Client: The target is a DUF4873 domain-containing protein.

Target sequence: MSYDGPALIGATPVRLRLAGRWEPIDGRYHWGGRVAPDPAIAQLVRAGRRDVRVTIADRSAPARLAEVDPWGGVRITGVGTPPWPAEEEDDDGAGSP

Starting binder: SEEERRYRRALRRLEAALEVLRRNPDGEMELRNLNPDGDNEMPAPDGSFPDAVLLPYEEFKKFVEWFRNGGSRRYSYLQLRFRRRR

Modelled complex:
């Protein structure tokens, strides 16, 4: 289950790639990935800001920013309902009633 | 701790690889992330998310310095391959 495309972090448009899965050990959905290099997002992390909201289309979820890589990309993680549409799962039978 | 030992070992390997690349300026270093927790994509200078990144000396040096300064323990499982240009 993954997403690759545009998003907002706060009001800042970015591109990111996210993936996630249900984690049996803690019973919660964990998701995360990487925000493509963006100076404004990297600056948030450098200033100590970690908690943000990620918006994809009309869905929004809380997330945490983590390390900035050597070229300005930022790792991002979240727990709970992800910001992209929940997959109907699963098996891919897609399109059937 | 085991995690700290793994980090220090990875740093030592990165520093050795940096010296190899410094002596072979036509070469590049291929880095692949073998993190067992998943999310094995590498960051890249062009903003893409490849499974492995190929770095010339100056970019690889930036990565090594970043790692030395506490970058991320996720890269303690790197595979490094020196690649000579044709």
């Amino acid at each position: 289950m993954s997403y690759d495309g545009p998003a907002l972090i706060g009001a800042t448009p970015v591109r990111l790639r996210l993936a996630g899965r249900w984690e049996p050990i803690d019973g919660r959905y964990h998701w995360g990935g990487r925000v493509a290099p963006d100076p404004a997002i990297a600056q948030l992390v450098r200033a100590g800001r970690r908690d943000v909201r990620v918006t994809i289309a009309d869905r929004s979820a809380p997330a945490r920013l983590a390390e900035v890589d050597p070229w300005g990309g930022v790792r991002i993680t979240g727990v709970g309902t992800p910001p992209w549409p929940a997959e109907e799962e699963d098996d891919d039978g897609a399109g059937s009633p | 701790s085991e995690e700290e030992r793994r980090y220090r070992r990875a740093l030592r390997r990165l520093e050795a690889a940096l010296e190899v690349l410094r002596r072979n300026p036509d070469g590049e270093m291929e880095l692949r992330n073998l993190n067992p927790d998943g999310d094995n994509e590498m960051p890249a200078p062009d903003g893409s998310f490849p499974d492995a990144v190929l770095l010339p000396y100056e970019e690889f040096k930036k990565f090594v310095e970043w790692f030395r300064n506490g970058g991320s323990r996720r890269y303690s499982y790197l595979q490094l391959r020196f690649r000579r240009r044709r």

Consultant: Every structure and binding effect discussed here is computed, not measured.

Client: The binder's Asp39 grazes target Arg75, and its Glu41 forms a salt bridge with target Arg17. True or false: D39V with E41Y weakens predicted binding.

Consultant: False, predicted binding strengthens, and this becomes the best design so far. Val39 rests against target Ala19 and Gly32. Tyr41 hydrogen-bonds to target Arg17 and lies across Leu18, Ala19, Gly33 and Arg34. Covering these small residues probably helps, though neither mutation can be credited alone.

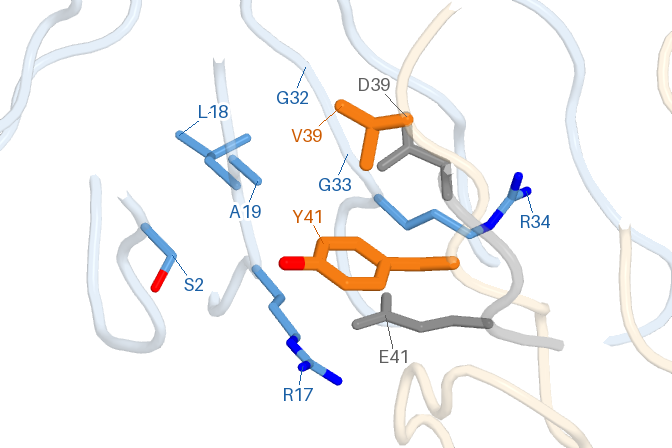
D39V and E41Y near target Arg17, Ala19 and Arg34, with old side chains gray, new ones orange and target residues blue. Throughout, dashed lines are the polar contacts of just the one model drawn; a bond that most other predictions lack is treated as absent in the text.

Client: Binder Pro43 nestles against target Arg34, Asp69 and Trp71, and binder Glu59 hydrogen-bonds to that tryptophan. Is modelled binding worse or better with P43V and E59D?

Consultant: Far worse. No reliable bound arrangement emerges, so there are no new contacts to read. Losing proline's rigid ring may unsettle the loop.

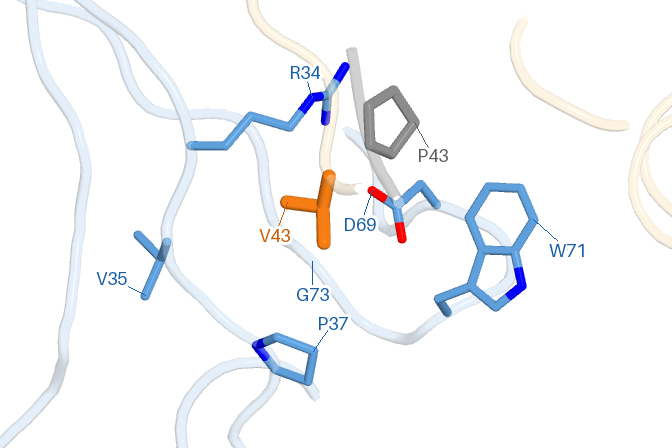
P43V beside target Arg34, Asp69 and Trp71.

Client: Pro50, in a binder loop, only brushes target Arg17. Does P50Q reduce predicted affinity?

Consultant: Yes, it reduces it. Glutamine makes the same faint contact, so the cause may instead be a more flexible backbone.

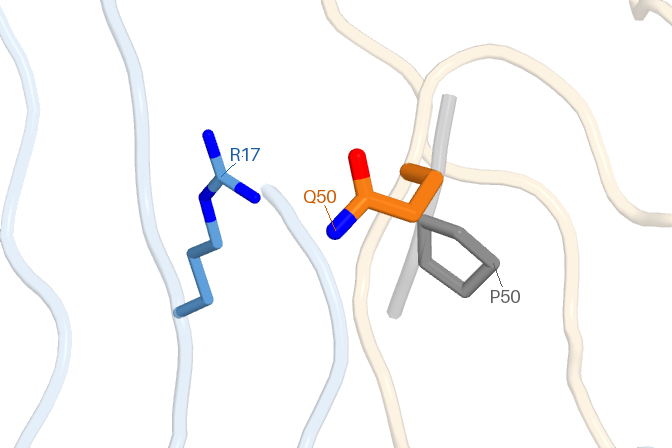
P50Q beside target Arg17.

Client: Binder Val39 touches target Ala19 and Gly32, while binder Ala44 skims target Trp71. Any predicted binding penalty from V39E with A44S?

Consultant: None, and no bonus either, so the mutant is set aside. Ser44 stays peripheral. Glu39 meets target Gly32 and Gly33 and forms a salt bridge with Arg75, perhaps offsetting the lost Ala19 contact.

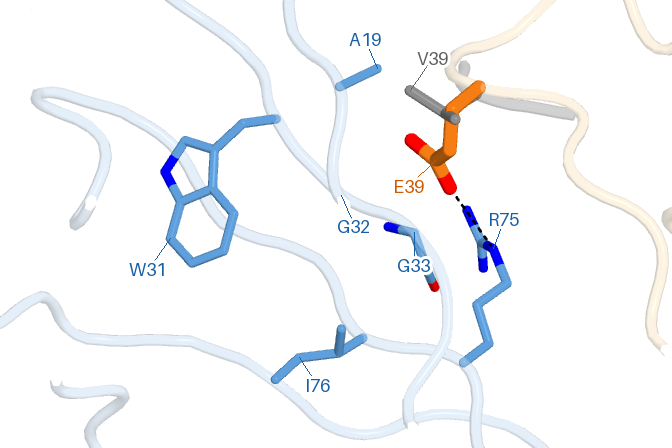
V39E among target Ala19, Gly32, Gly33 and Arg75.

Client: Glu59, on the binder's second helix, hydrogen-bonds to target Trp71. True or false: E59V makes a weaker predicted binder.

Consultant: True, much weaker. Valine still touches the tryptophan, but a greasy contact apparently cannot replace an acidic group here. Valine also tends to suit helices poorly.

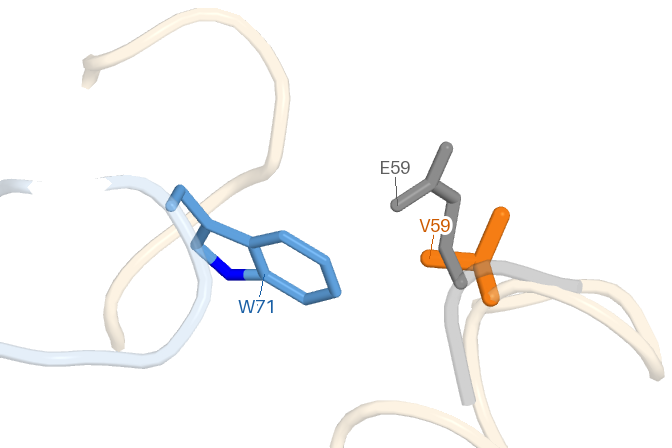
E59V beside target Trp71.

Client: Binder Tyr41 spans target Arg17, Leu18, Ala19, Gly33 and Arg34. Is binding expected to be worse or better with Y41N?

Consultant: Worse. Asparagine makes no lasting target contact, probably because it lacks the ring's reach and breadth.

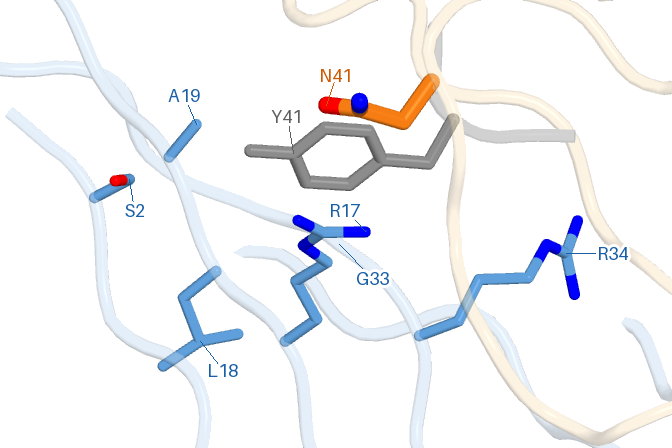
Y41N near target Arg17, Ala19 and Arg34.

Client: Binder Val39 sits against target Ala19 and Gly32. Does V39L lower computed affinity?

Consultant: Yes, it lowers it. Leucine keeps the Ala19 contact but loses Gly32. Both side chains are hydrophobic, so shape seems to matter on this patch.

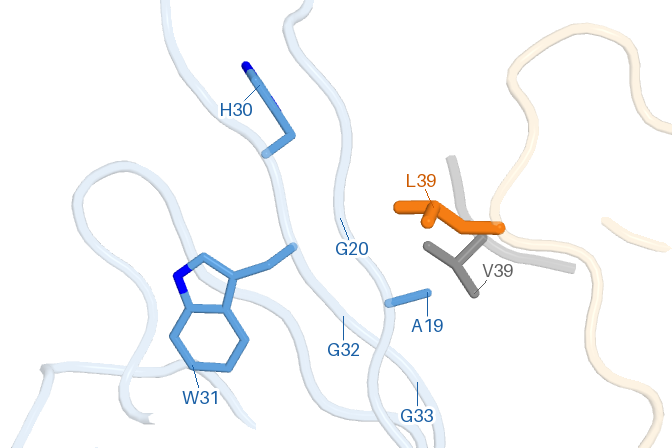
V39L beside target Ala19 and Gly32.

Client: Any predicted binding penalty from Y41G, which removes the binder ring lying between target Arg17 and Arg34?

Consultant: Yes, a large one. Glycine has no stable target contact, and binder Val39 also loses target Ala19. The tyrosine may both cover the surface and steady its own loop.

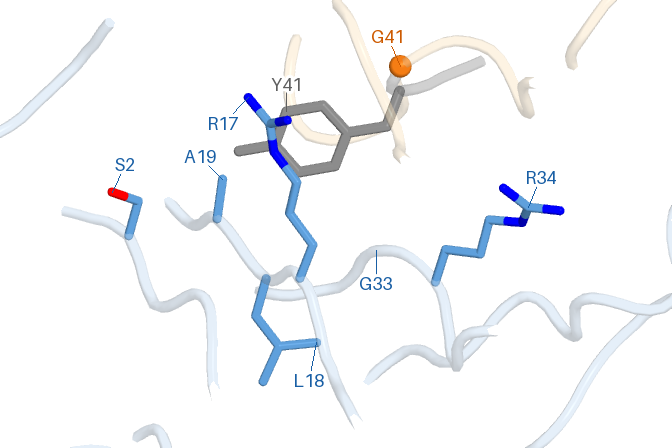
Y41G near target Arg17, Leu18 and Arg34.

Client: Binder Arg9 has no regular target contact, while binder Glu59 hydrogen-bonds to target Trp71. True or false: R9E with E59D weakens modelled binding.

Consultant: False; it hardly shifts, and neither mutation is kept. Glu9 stays out of contact and Asp59 only grazes the tryptophan, while binder Lys62 now meets target Pro70 and Trp71. That gain, or the retained negative charge, may compensate. This also points to P43V as the likelier problem in the earlier pair.

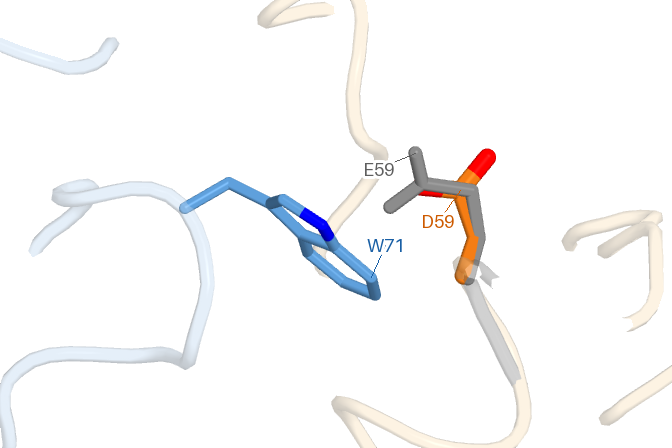
E59D beside target Trp71.

Client: Binder Tyr41 covers the patch around target Ala19, and binder Ala52 has no consistent target partner. Is predicted binding worse or better with Y41D and A52Y?

Consultant: Far worse. Asp41 forms a salt bridge with target Arg34, but Tyr52 finds no partner. Binder Val39 loses target Ala19, and binder Arg74 approaches the similarly charged target Arg34. A charge pair probably cannot replace the ring's coverage.

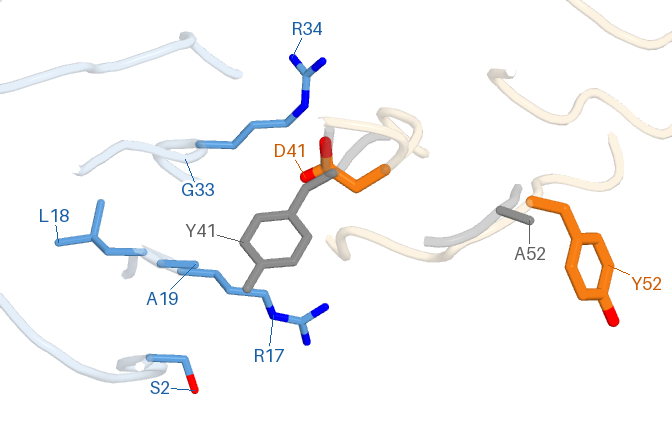
Y41D and A52Y with target Arg17, Ala19 and Arg34.

Client: Binder Pro43 and Pro45 both lean on target Trp71, and the former also meets target Arg34 and Asp69. Does P43N with P45E reduce expected affinity?

Consultant: Yes, sharply, and the mutant cannot be placed on the target with confidence. Two polar replacements plausibly cost both loop stiffness and nonpolar contact with the tryptophan.

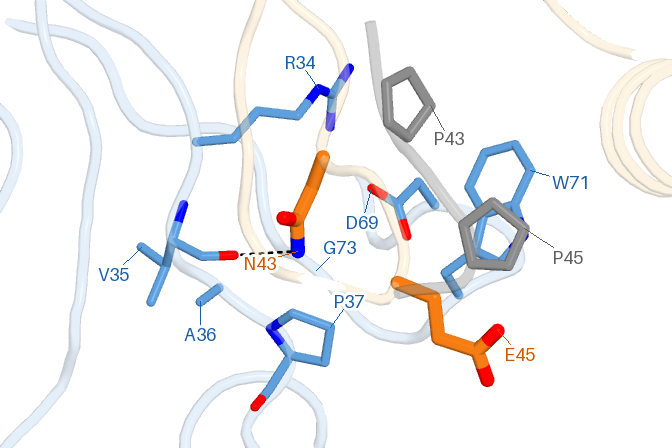
P43N and P45E near target Arg34, Asp69 and Trp71.

Client: Binder Pro45 touches target Trp71, and binder Arg74 lies against target Arg75 despite their shared charge. Any modelled binding penalty from P45M with R74W?

Consultant: Yes, a heavy one. Both replacements keep their partners. Binder Pro36 gains a backbone hydrogen bond to target Arg21, while binder Trp66 loses its packing against target Val68. These shifts hardly explain the drop; lost rigidity or added bulk might.

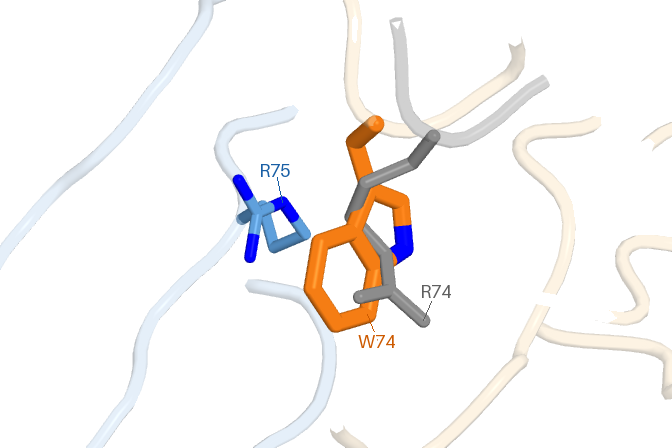
R74W beside target Arg75.

Client: Binder Met29, in the first strand, makes no persistent target contact, and binder Ala44 brushes target Trp71. True or false: M29F with A44S weakens predicted binding.

Consultant: False, it strengthens it, and both mutations join the best design so far. Contacts do not explain why: Phe29 stays off the target and Ser44 still only brushes the tryptophan. An effect on the binder's own fold is possible.

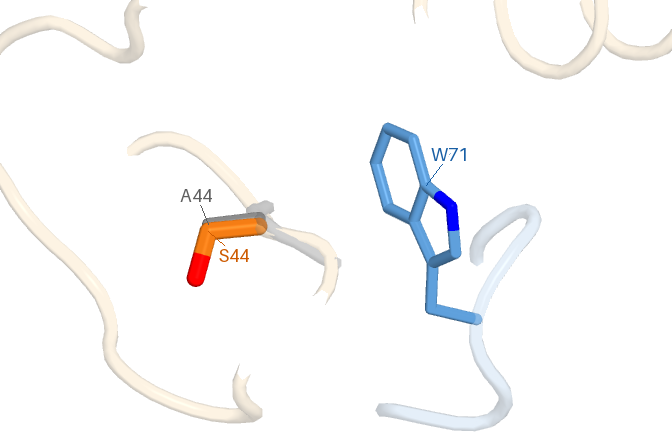
A44S beside target Trp71.

Client: Binder Gly38 lightly touches target Arg21, and binder Glu59 has its hydrogen bond to target Trp71. Is computed binding worse or better with G38S and E59R?

Consultant: Much worse. Ser38 and Arg59 make only glancing contact with those partners. Binder Val39 loses target Gly32, and binder Tyr41 loses target Leu18 and Ala19. The charge reversal, a shifted loop, or both could be responsible.

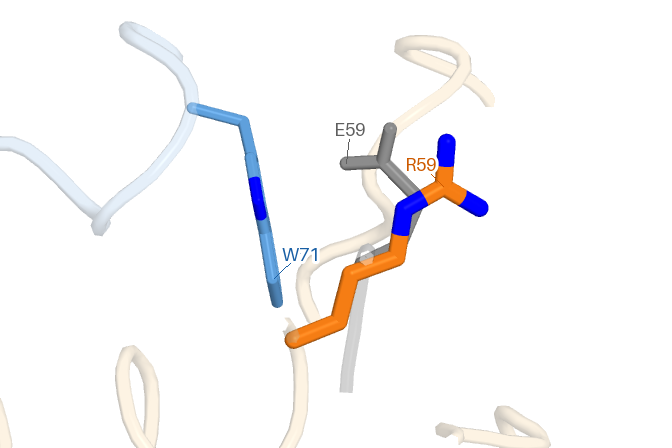
E59R beside target Trp71.

Client: Binder Pro43 fits against target Arg34, Asp69 and Trp71, and binder Tyr75 hydrogen-bonds to that arginine. Does P43Q with Y75I reduce predicted affinity?

Consultant: Yes, greatly, leaving no trustworthy model of the complex. That echoes the other Pro43 replacements and suggests the proline matters, although each comes with a second mutation.

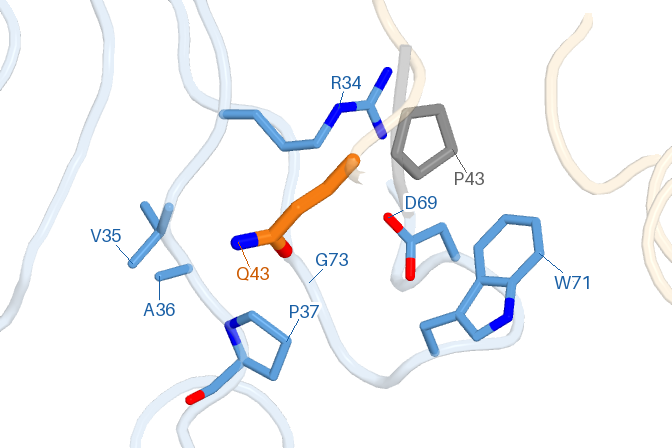
P43Q near target Arg34, Asp69 and Trp71.

Client: Binder Pro45 and Phe63 both press against target Trp71. Any expected binding penalty from P45W with F63L?

Consultant: Yes, a severe one, with no dependable placement on the target. Enlarging one side chain and shrinking the other may spoil the fit around Trp71, even though both remain hydrophobic.

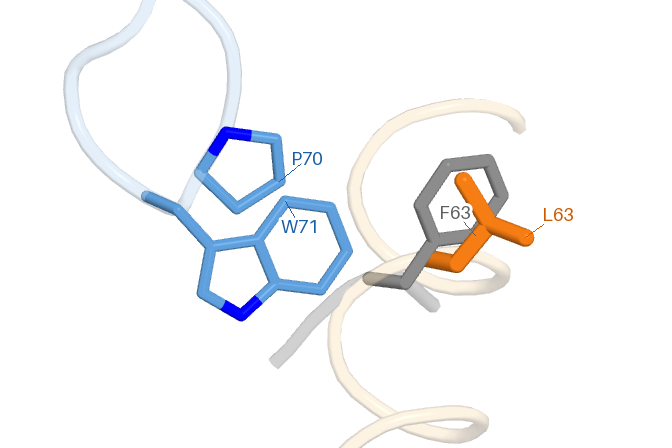
F63L beside target Pro70 and Trp71.

Client: Binder Gly38 just reaches target Arg21. True or false: G38Q makes a weaker predicted binder.

Consultant: True, it becomes weaker. Gln38 skims target Arg21 and Arg75, and binder Asp51 gains a salt bridge with target Arg17, but binder Val39 loses target Gly32. Glycine may permit a backbone turn that seats the neighbouring valine.

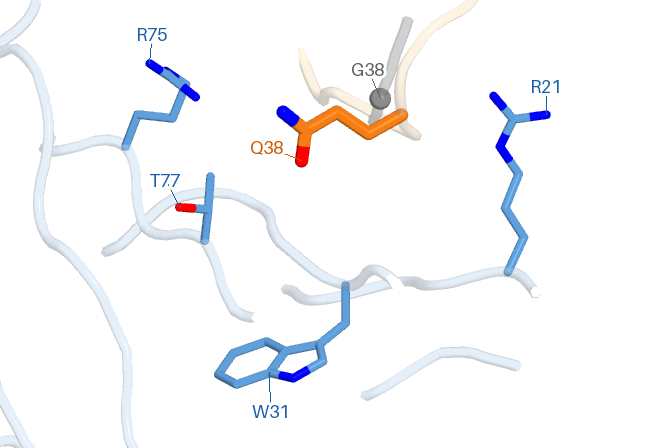
G38Q near target Arg21 and Arg75.

Client: Binder Tyr41 covers the patch around target Ala19. Binder Phe49 contacts target Arg17, Arg34, Val35 and Ala36, with a backbone hydrogen bond to Arg17. Is modelled binding worse or better with Y41M and F49W?

Consultant: Far worse. Met41 scarcely reaches target Gly33, Trp49 sits on target Gly32 and Gly33 instead, and binder Val39 loses Gly32. The binder seems to shift when both rings are replaced.

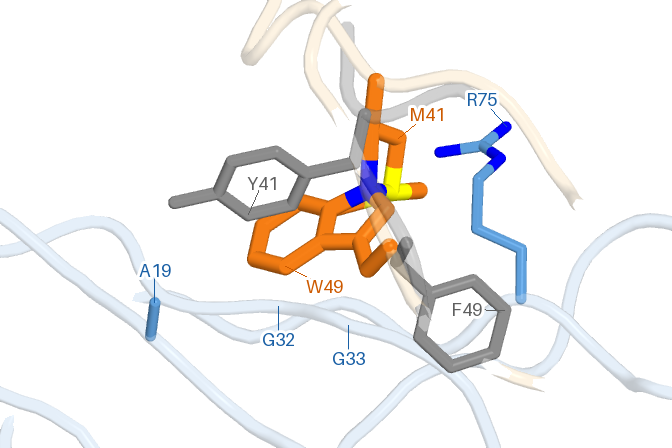
Y41M and F49W near target Gly32 and Gly33, with the old binder overlaid on the new pose.

Client: Binder Arg74 rests against the positively charged target Arg75. Does R74A reduce predicted affinity?

Consultant: No, it raises it, and the mutation is kept. Ala74 still touches target Arg75, and binder Tyr75 now does too, although binder Trp66 loses its packing against target Val68. Alanine probably relieves charge repulsion without the bulk of the earlier tryptophan.

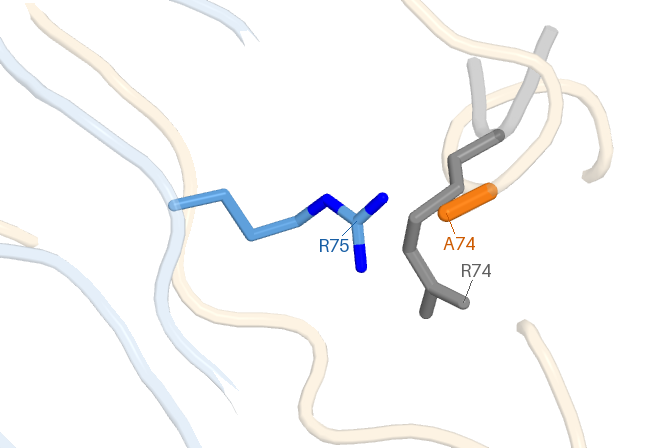
R74A beside target Arg75.

Client: Which design is best overall?

Consultant: The one carrying M29F, D39V, E41Y, A44S and R74A. Its predicted binding is far better than the starting design's, and its interface is modelled with confidence.

Final binder: SEEERRYRRALRRLEAALEVLRRNPDGEFELRNLNPDGVNYMPSPDGSFPDAVLLPYEEFKKFVEWFRNGGSRAYSYLQLRFRRRR

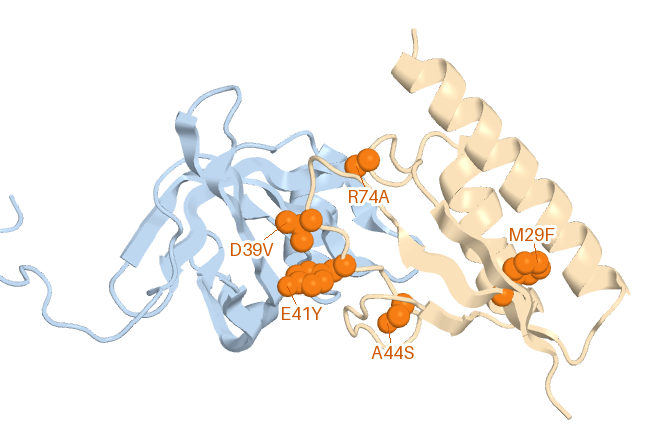
The final complex, with the target pale blue, the binder pale orange and side chains that differ from the start as orange spheres.

Client: What does this target want from a binder?

Consultant: The predictions favor broad rings over the target surface around Arg17 and Arg34: binder Tyr41 reaching target Leu18 and Ala19, and binder Phe49 reaching target Val35 and Ala36. Tyr41 has the more direct support, since every mutant replacing it fares worse. Next to it in the binder, they favor glycine at 38 and compact valine over leucine at 39, where glutamate may also be tolerated.

They also favor surrounding target Trp71 with the binder's nonpolar Pro43, Pro45, Leu55 and Phe63, plus an acidic side chain at 59. Binder Trp66 and Ser72 extend the interface toward target Glu67, though they, like Leu55, are untested by mutation. Binder Tyr75 hydrogen-bonds to target Arg34, and a small, neutral residue at binder position 74 suits target Arg75.

The predictions argue against shrinking binder position 41, removing the acid at 59, placing positive charge beside target Arg75, or replacing the loop prolines at 43, 45 and 50, although only Pro50 is tested alone.